# Side-chain edits in a minibinder against PurS

The target is PurS from Bacteroidota, a subunit of the purine biosynthesis enzyme phosphoribosylformylglycinamidine synthase. Its site consists mainly of a loop, the helix that follows it, and a second loop from later in the chain.

Target sequence: MKFIAEINVMPLKALLDPQGKAVGMTMHNIGYTEVTNVRVGKHITMEIEAPSKNAALEKVNEACSKILSNPVMEGFEYTVKEIKG

Starting 92-residue minibinder: GRLSPRNRETVRRLYEILAWQRDELRANGMPEDEEEYREHAARLEQVLERGEAGSEAFDRLYDEYLALAESGEEIDQPAFAERFLELALERR

Modelled complex:
């Protein structure tokens, strides 16, 4: 069976996000002074073959925690859906 | 003295956070904001290299850090690094 995973990796909420800070400053400088707390992460998609959805979820979770994020500074969330055809 | 494994891991995690923040601030063209992070990261790196002593107070300070991180409030990482550095050097 084939699945698609959609993954968001974000800097932990408690940490200063330097890219978000830089974007926020630019937005302020060009007139969007009402914008605050810009945060920037990564959206990652991947396809995986697995014998079941539960097997796919386990592999995606492992990839997120061990490879796609650094748990010291990042959190993640994901969805997994079967691809028909 | 040498850092315990737990205290070494604490210092290493703080170093990783500050180094990441330093690198990203530089990449985004914010050199004034970068300087504080760079200085504290370099000092923490020296603690890791020298294996200087930590204390039970390290463990309590790290528990405080974790509690704040769970609250979702933004943490001033350079300020926490300074507190850890003071304990690592045992200047008293």
């Amino acid at each position: 069976m084939k699945f698609i995973a959609e993954i968001n990796v974000m800097p932990l909420k408690a940490l200063l996000d330097p890219q978000g800070k830089a974007v926020g400053m630019t937005m302020h400088n060009i007139g969007y002074t009402e914008v605050t707390n810009v945060r920037v992460g990564k959206h990652i998609t991947m396809e995986i073959e697995a014998p079941s959805k539960n097997a796919a979820l386990e592999k995606v979770n492992e990839a997120c925690s061990k490879i796609l994020s650094n748990p010291v500074m990042e959190g993640f969330e994901y969805t997994v859906k079967e691809i028909k055809g | 003295g040498r850092l315990s494994p737990r205290n070494r891991e604490t210092v290493r995690r703080l170093y990783e956070i500050l180094a990441w923040q330093r690198d990203e601030l530089r990449a985004n063209g914010m050199p004034e904001d970068e300087e504080e992070y760079r200085e504290h990261a370099a000092r923490l790196e020296q603690v890791l290299e020298r294996g200087e002593a930590g204390s039970e107070a390290f463990d309590r300070l790290y528990d405080e850090y974790l509690a704040l991180a769970e609250s979702g409030e933004e943490i001033d990482q350079p300020a926490f690094a300074e507190r850890f550095l003071e304990l690592a050097l045992e200047r008293r």

All structures and binding outcomes described here are computed, and none is measured.

In the starting complex, binder helix 1 lies across the target's first loop (Leu15, Leu16), helix (Pro18, Gln19, Ala22) and second loop (Val72, Met73). Each mutant is built on and compared with the current lead, the best design up to that point.

## Asn28Leu and Ile75Val

Against the starting design, Asn28Leu with Ile75Val is predicted to win on binding. Leu28, in helix 1, keeps the asparagine's contacts with target Gln19 and Ala22 and adds Pro18, a plausible partner for a nonpolar side chain. Loop residue Val75 retains the backbone hydrogen bond to target Ala14 but loses the packing there. Binder Gln77 gains a hydrogen bond to the Ala14 backbone, while Glu74 eases off target Leu16. Neither edit can be credited alone, and both carry forward.

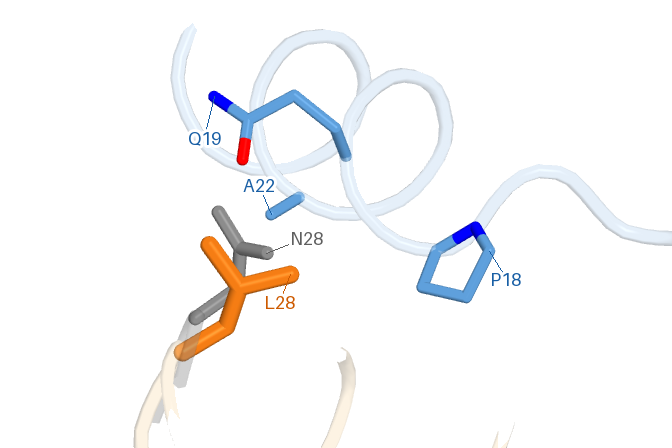
Asn28Leu beside target Pro18, Gln19 and Ala22, with the old side chain gray, the new one orange and target residues blue. Dashes in these pictures mark polar contacts in a single prediction; the text follows the consensus of the predictions, so the two can differ.

## Leu28Asn and Gln77Glu

The mutant with Leu28Asn and Gln77Glu is predicted to bind more weakly than the current lead and is set aside. It has no reliable modelled placement. Asn28 is compatible with the starting complex, so suspicion falls on the new charge in helix 4 near target Leu15, although losing Leu28 may also contribute.

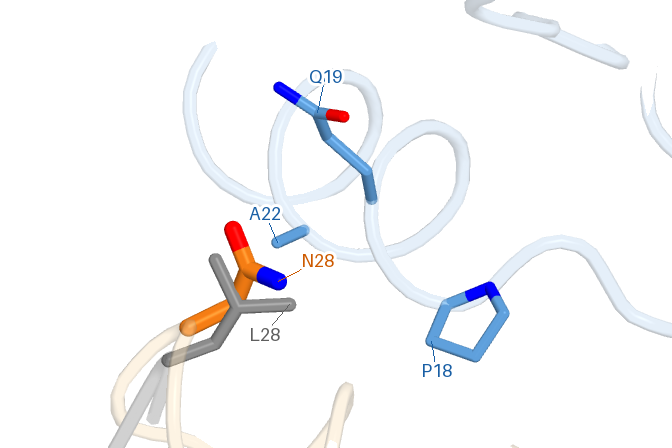
Leu28Asn with target Pro18, Gln19 and Ala22.

## Leu25Phe

Should the binder take on Leu25Phe, the predicted result is improved binding. In helix 1, leucine meets only target Pro18, whereas phenylalanine also reaches Leu16 and Lys21. The broader ring probably covers more nonpolar surface, including the hydrocarbon stem of the lysine. Binder Tyr37 loses target Leu16 and Gln77 loses its hydrogen bond, but the trade appears favorable, and this mutant becomes the current lead.

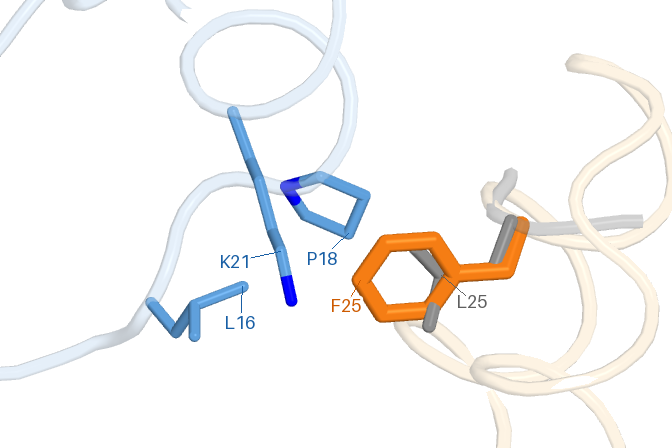
Leu25Phe with target Leu16, Pro18 and Lys21.

## Gln21Phe

With Gln21Phe, computed binding deteriorates relative to the current lead. Gln21, in helix 1, hydrogen-bonds to the backbone of target Leu16 and rests against Pro18. Phenylalanine contacts both residues but cannot form that bond. New packing of binder Ile17 on target Met73 and binder Tyr37 on Leu16 apparently fails to compensate, and Gln21 stays.

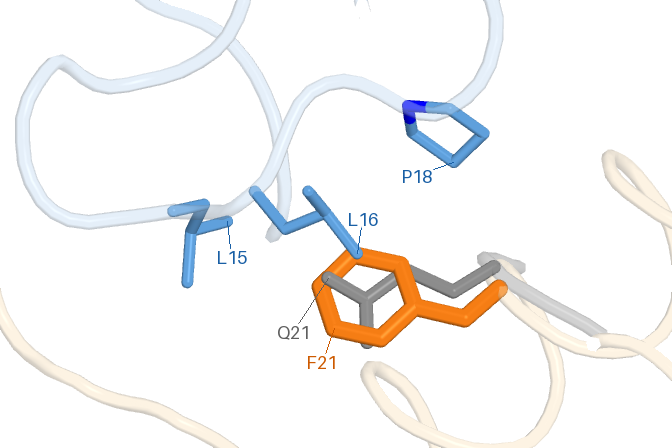
Gln21Phe with target Leu15, Leu16 and Pro18.

## Ala69Leu

The edit is Ala69Leu, and the expected hold on the target is neither tighter nor looser. Ala69, in helix 3, only grazes target Ala14, while leucine settles against it. Covering so small a side chain may offer little, and the edit is not kept.

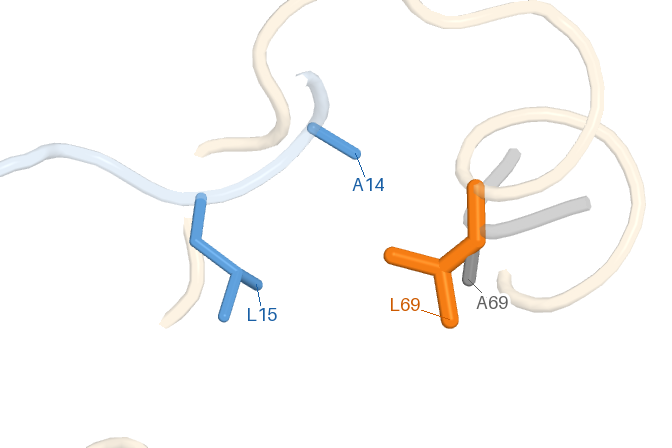
Ala69Leu with target Ala14 and Leu15.

## Gln21Val and Gln77Ala

Against the current lead, Gln21Val with Gln77Ala is expected to lose heavily on binding. Val21 gives up the backbone hydrogen bond and scarcely reaches target Leu16 and Pro18, while Ala77 loses target Leu15. Binder Tyr37 regains Leu16, but shortening both side chains probably removes too much of the interface. Both glutamines stay.

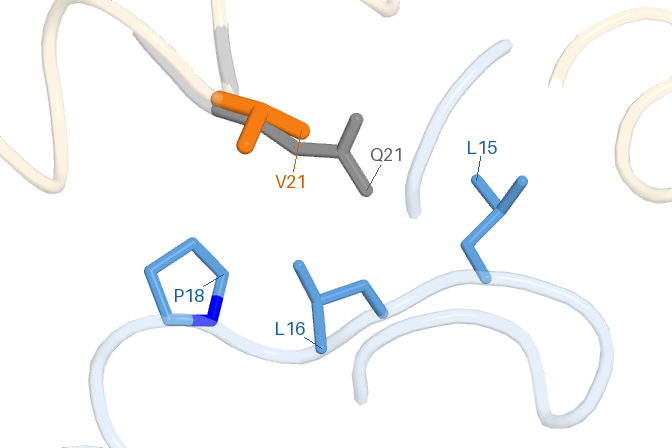
Gln21Val with target Leu15, Leu16 and Pro18.

## Ile17Gln and Phe25Leu

The mutant with Ile17Gln and Phe25Leu is predicted to bind far more weakly than the current lead and is dropped. No dependable complex emerges. Phe25Leu alone merely restores the previous lead, which implicates Ile17Gln in helix 1. A polar amide probably suits target Leu15 and Val72 much less than isoleucine does.

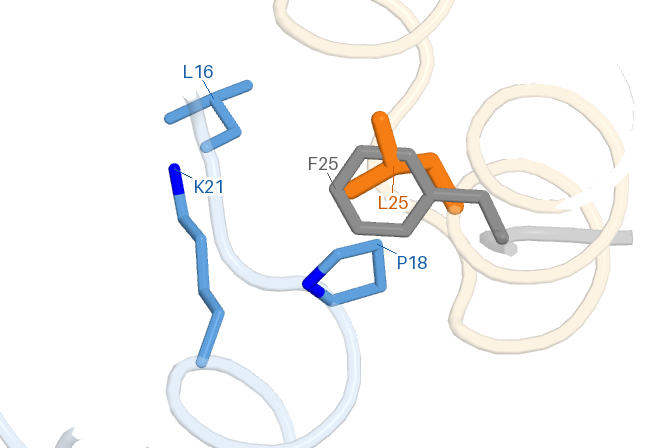
Phe25Leu with target Leu16, Pro18 and Lys21.

## Phe25Ala

Should the binder take on Phe25Ala, the predicted result is a large loss of binding. Its position on the target becomes uncertain. A methyl group presumably cannot span target Leu16, Pro18 and Lys21 as the ring does, and Phe25 is retained.

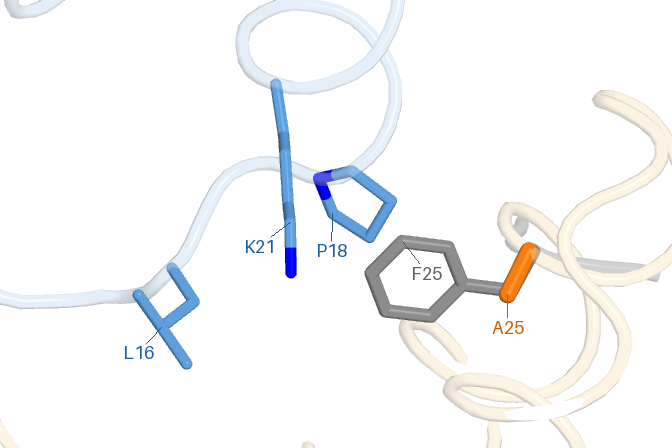
Phe25Ala with target Leu16, Pro18 and Lys21.

## Val75Tyr and Gln77Leu

With Val75Tyr and Gln77Leu, modelled binding holds about steady. Tyr75 exchanges the backbone hydrogen bond to target Ala14 for packing on that residue, and Leu77 touches target Leu15 more lightly than glutamine does. Gains and losses may cancel, and the current lead stands.

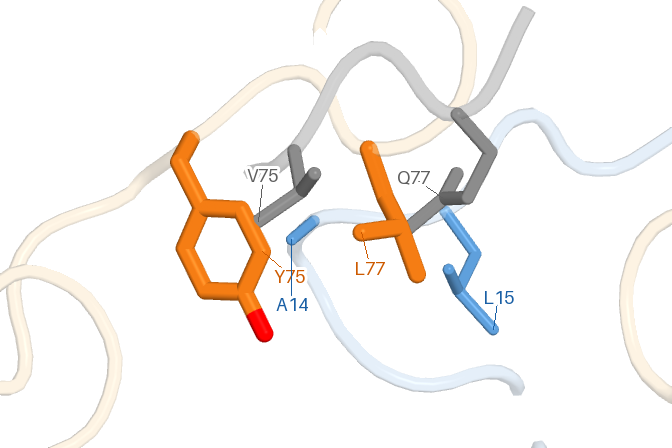
Val75Tyr and Gln77Leu with target Ala14 and Leu15, the old binder superimposed on the new pose.

## Ser55Asp and Ala69Thr

The edits are Ser55Asp and Ala69Thr, and the predicted grip on the target is essentially unchanged. Loop position 55 makes no lasting target contact in either form. Thr69 packs against target Ala14, and binder Gln77 recovers its hydrogen bond to that residue's backbone. As with Leu69, closer contact with Ala14 seems insufficient, and neither edit is kept.

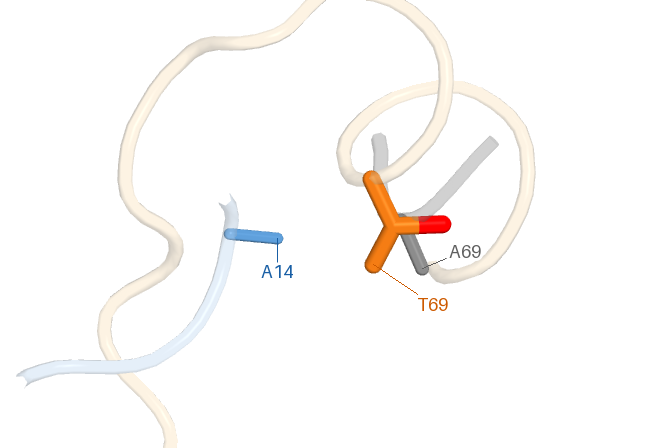
Ala69Thr with target Ala14.

## Glu16Asp and Phe25Tyr

Against the current lead, Glu16Asp with Phe25Tyr is predicted to lose on binding. Glu16, in helix 1, leans on target Val72, whereas the shorter aspartate only brushes Val72 and Met73. Tyr25 keeps the ring contacts with target Leu16, Pro18 and Lys21. Either the reduced reach or the added hydroxyl could be responsible, and both edits are dropped.

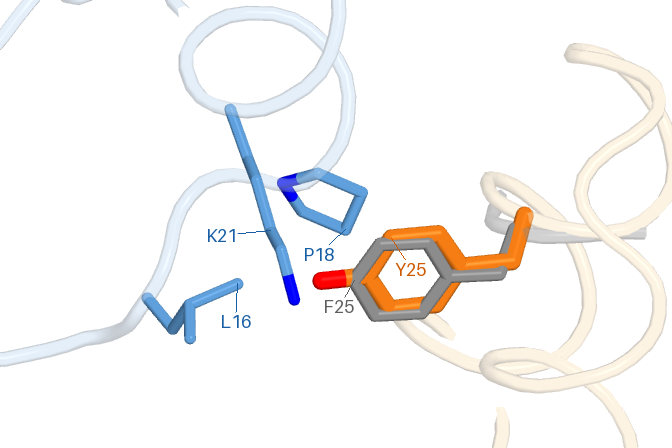
Phe25Tyr with target Leu16, Pro18 and Lys21.

## Leu28Val and Asp33Glu

The mutant with Leu28Val and Asp33Glu is expected to show weaker binding than the current lead. Val28 keeps target Gln19 and Ala22 but no longer reaches Pro18. In helix 2, Asp33 forms a salt bridge with target Lys21, which the longer glutamate hardly touches despite carrying the same charge. Either loss may matter, and neither edit is adopted.

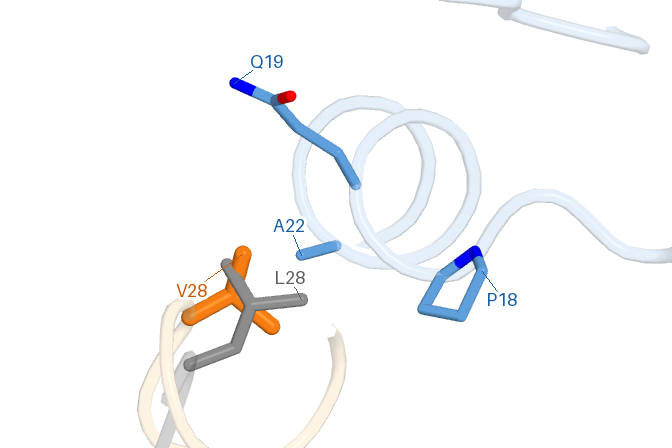
Leu28Val with target Pro18, Gln19 and Ala22.

## Trp20Val

Should the binder take on Trp20Val, the expected result is no appreciable change in binding. Trp20, in helix 1, covers target Pro11, Pro18 and Met73, of which valine keeps only Met73. Binder Ile17 and Gln21 now also meet Met73, while Glu24 sits near the like-charged target Asp17. These contacts do not readily explain the tie. Trp20 stays.

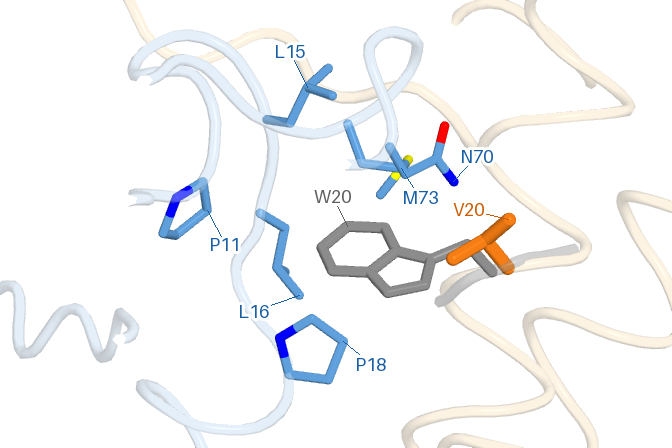
Trp20Val with target Pro11, Leu15, Leu16, Pro18, Asn70 and Met73.

## Ile17Trp

With Ile17Trp, computed binding deteriorates sharply, and the edit is rejected. Isoleucine fits against target Leu15 and Val72, but the mutant has no trustworthy bound arrangement. The indole is probably too bulky, suggesting that this position depends on shape as well as hydrophobicity.

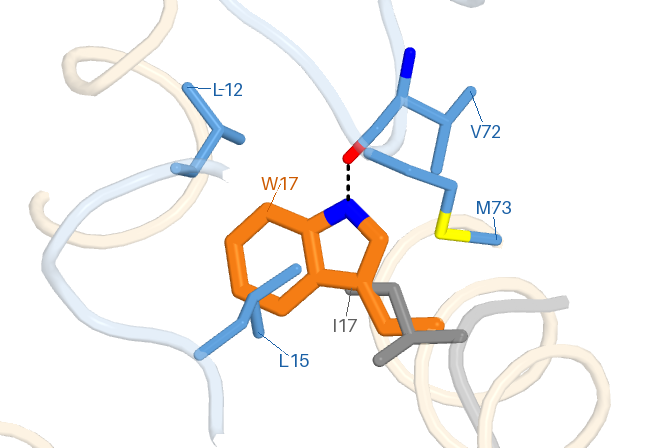
Ile17Trp with target Leu12, Leu15, Val72 and Met73.

## Ile17Trp and Gln77Asp

The edits are Ile17Trp and Gln77Asp, and the predicted hold is far looser. Both replace residues that contact target Leu15, and the binder cannot be placed with confidence. Since Ile17Trp alone has a similar outcome, little can be inferred about Asp77. The current lead is unchanged.

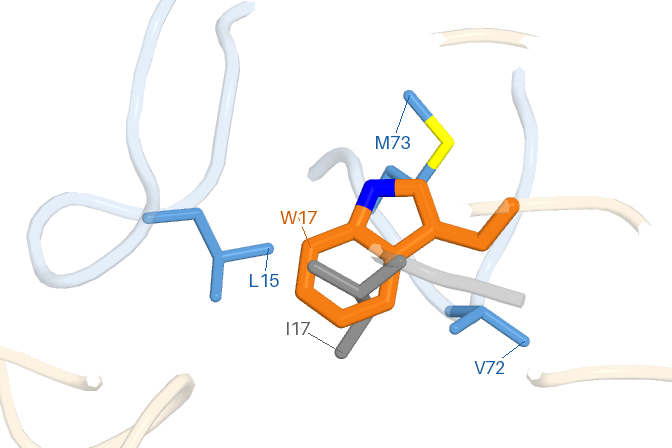
Ile17Trp with target Leu15, Val72 and Met73.

## Ile17Gly and Glu74Thr

Against the current lead, Ile17Gly with Glu74Thr is expected to lose on binding by a wide margin, and no well-defined complex results. Glycine removes the side chain facing target Leu15 and Val72 and may destabilize helix 1. Loop residue Glu74 only skims target Lys13, Ala14 and Leu16, so Gly17 is the likelier cause, though it is not tested alone. Neither edit is kept.

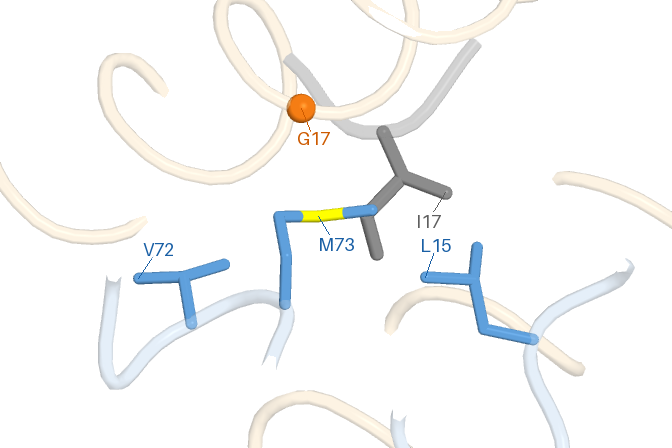
Ile17Gly with target Leu15, Val72 and Met73.

## Phe25Tyr

The Phe25Tyr mutant is predicted to bind more weakly than the current lead and is set aside. Both rings contact target Leu16, Pro18 and Lys21, so the contacts do not explain the difference. The hydroxyl may shed water without finding a hydrogen-bond partner. This edit could account for the earlier loss alongside Glu16Asp.

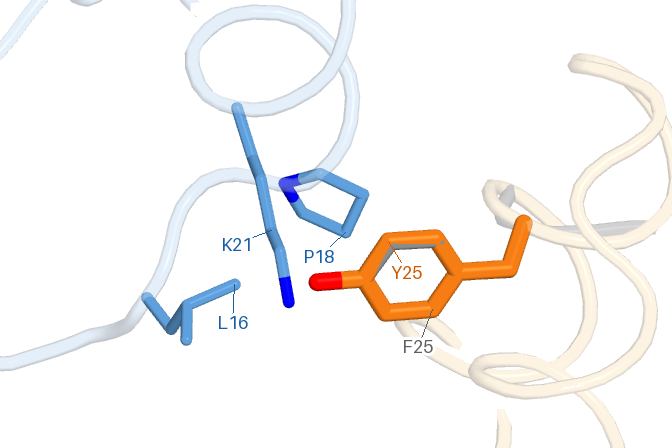
Phe25Tyr with target Leu16, Pro18 and Lys21.

## Gln21Leu

Should the binder take on Gln21Leu, the predicted result is a severe loss of binding. Leucine is close to glutamine in size and lies against target Leu16 and Pro18, but the bond to the Leu16 backbone disappears. Together with Phe21 and Val21, this suggests that packing cannot replace the amide's hydrogen bond. Gln21 remains.

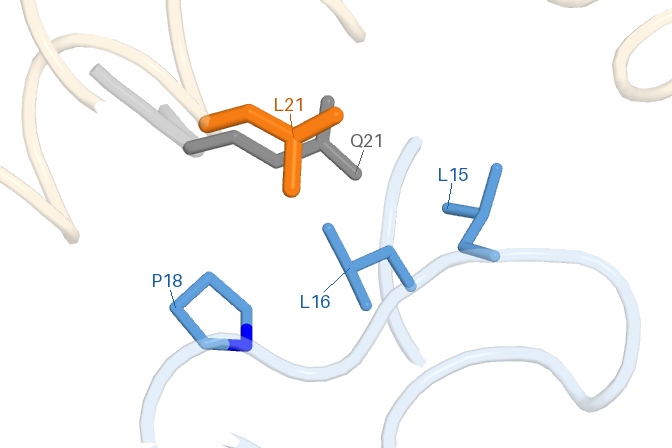
Gln21Leu with target Leu15, Leu16 and Pro18.

## Ala69Met and Gln77Trp

With Ala69Met and Gln77Trp, modelled binding improves greatly over the current lead. The long, flexible Met69 reaches target Leu12 and Leu15, whereas Leu69 and Thr69 pack only against Ala14. Trp77 keeps target Leu15, adds packing on Ala14 and hydrogen-bonds to its backbone, consistent with an indole offering both a broad face and a donor. Binder Arg13 also gains target Val72, and Trp20 gains Leu15. Fuller burial of the target loop probably explains the gain, although the edits' shares are unresolved. Both are kept.

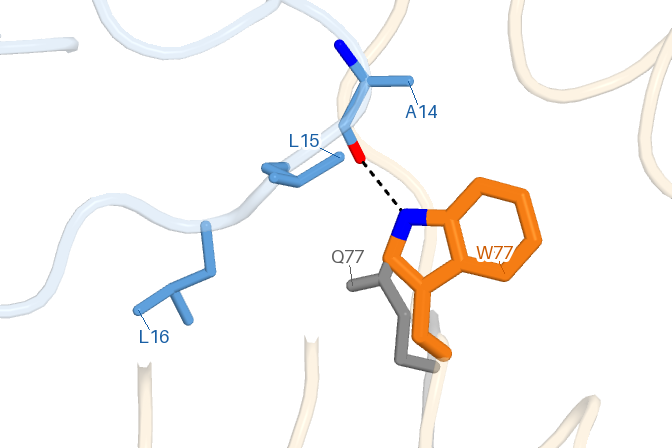
Gln77Trp with target Ala14, Leu15 and Leu16.

## The resulting design

The best design overall carries Leu25Phe, Asn28Leu, Ala69Met, Ile75Val and Gln77Trp. It is predicted to bind far better than the start, through a confidently modelled interface.

Final sequence: GRLSPRNRETVRRLYEILAWQRDEFRALGMPEDEEEYREHAARLEQVLERGEAGSEAFDRLYDEYLALMESGEEVDWPAFAERFLELALERR

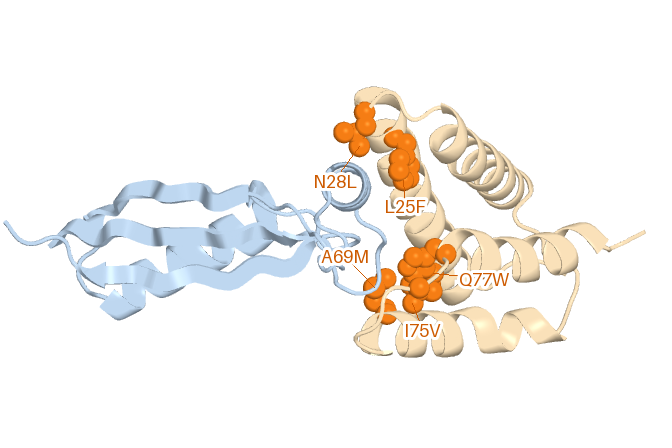
The whole final complex, with the target pale blue, the binder pale orange and side chains that differ from the start as orange spheres.

## What the predictions favor against PurS

The predictions favor an interface built on binder positions 17, 21 and 25. Position 17 suits a medium-sized aliphatic residue, isoleucine, against target Leu15 and Val72. Position 21 suits glutamine, which hydrogen-bonds to the target Leu16 backbone. Position 25 suits phenylalanine, spanning target Leu16, Pro18 and Lys21.

Evidence from paired edits also favors Met69 with Trp77 over target Leu12, Ala14 and Leu15, and, more tentatively, Leu28 against target Pro18 and Asp33 opposite target Lys21. Binder positions 20, 55 and 75 appear tolerant of the substitutions tried.

The predictions disfavor glutamine, tryptophan or glycine at binder position 17, nonpolar replacements at 21, and smaller or hydroxyl-bearing side chains at 25. A negative charge at 77 is also suspect, although it is never tested alone.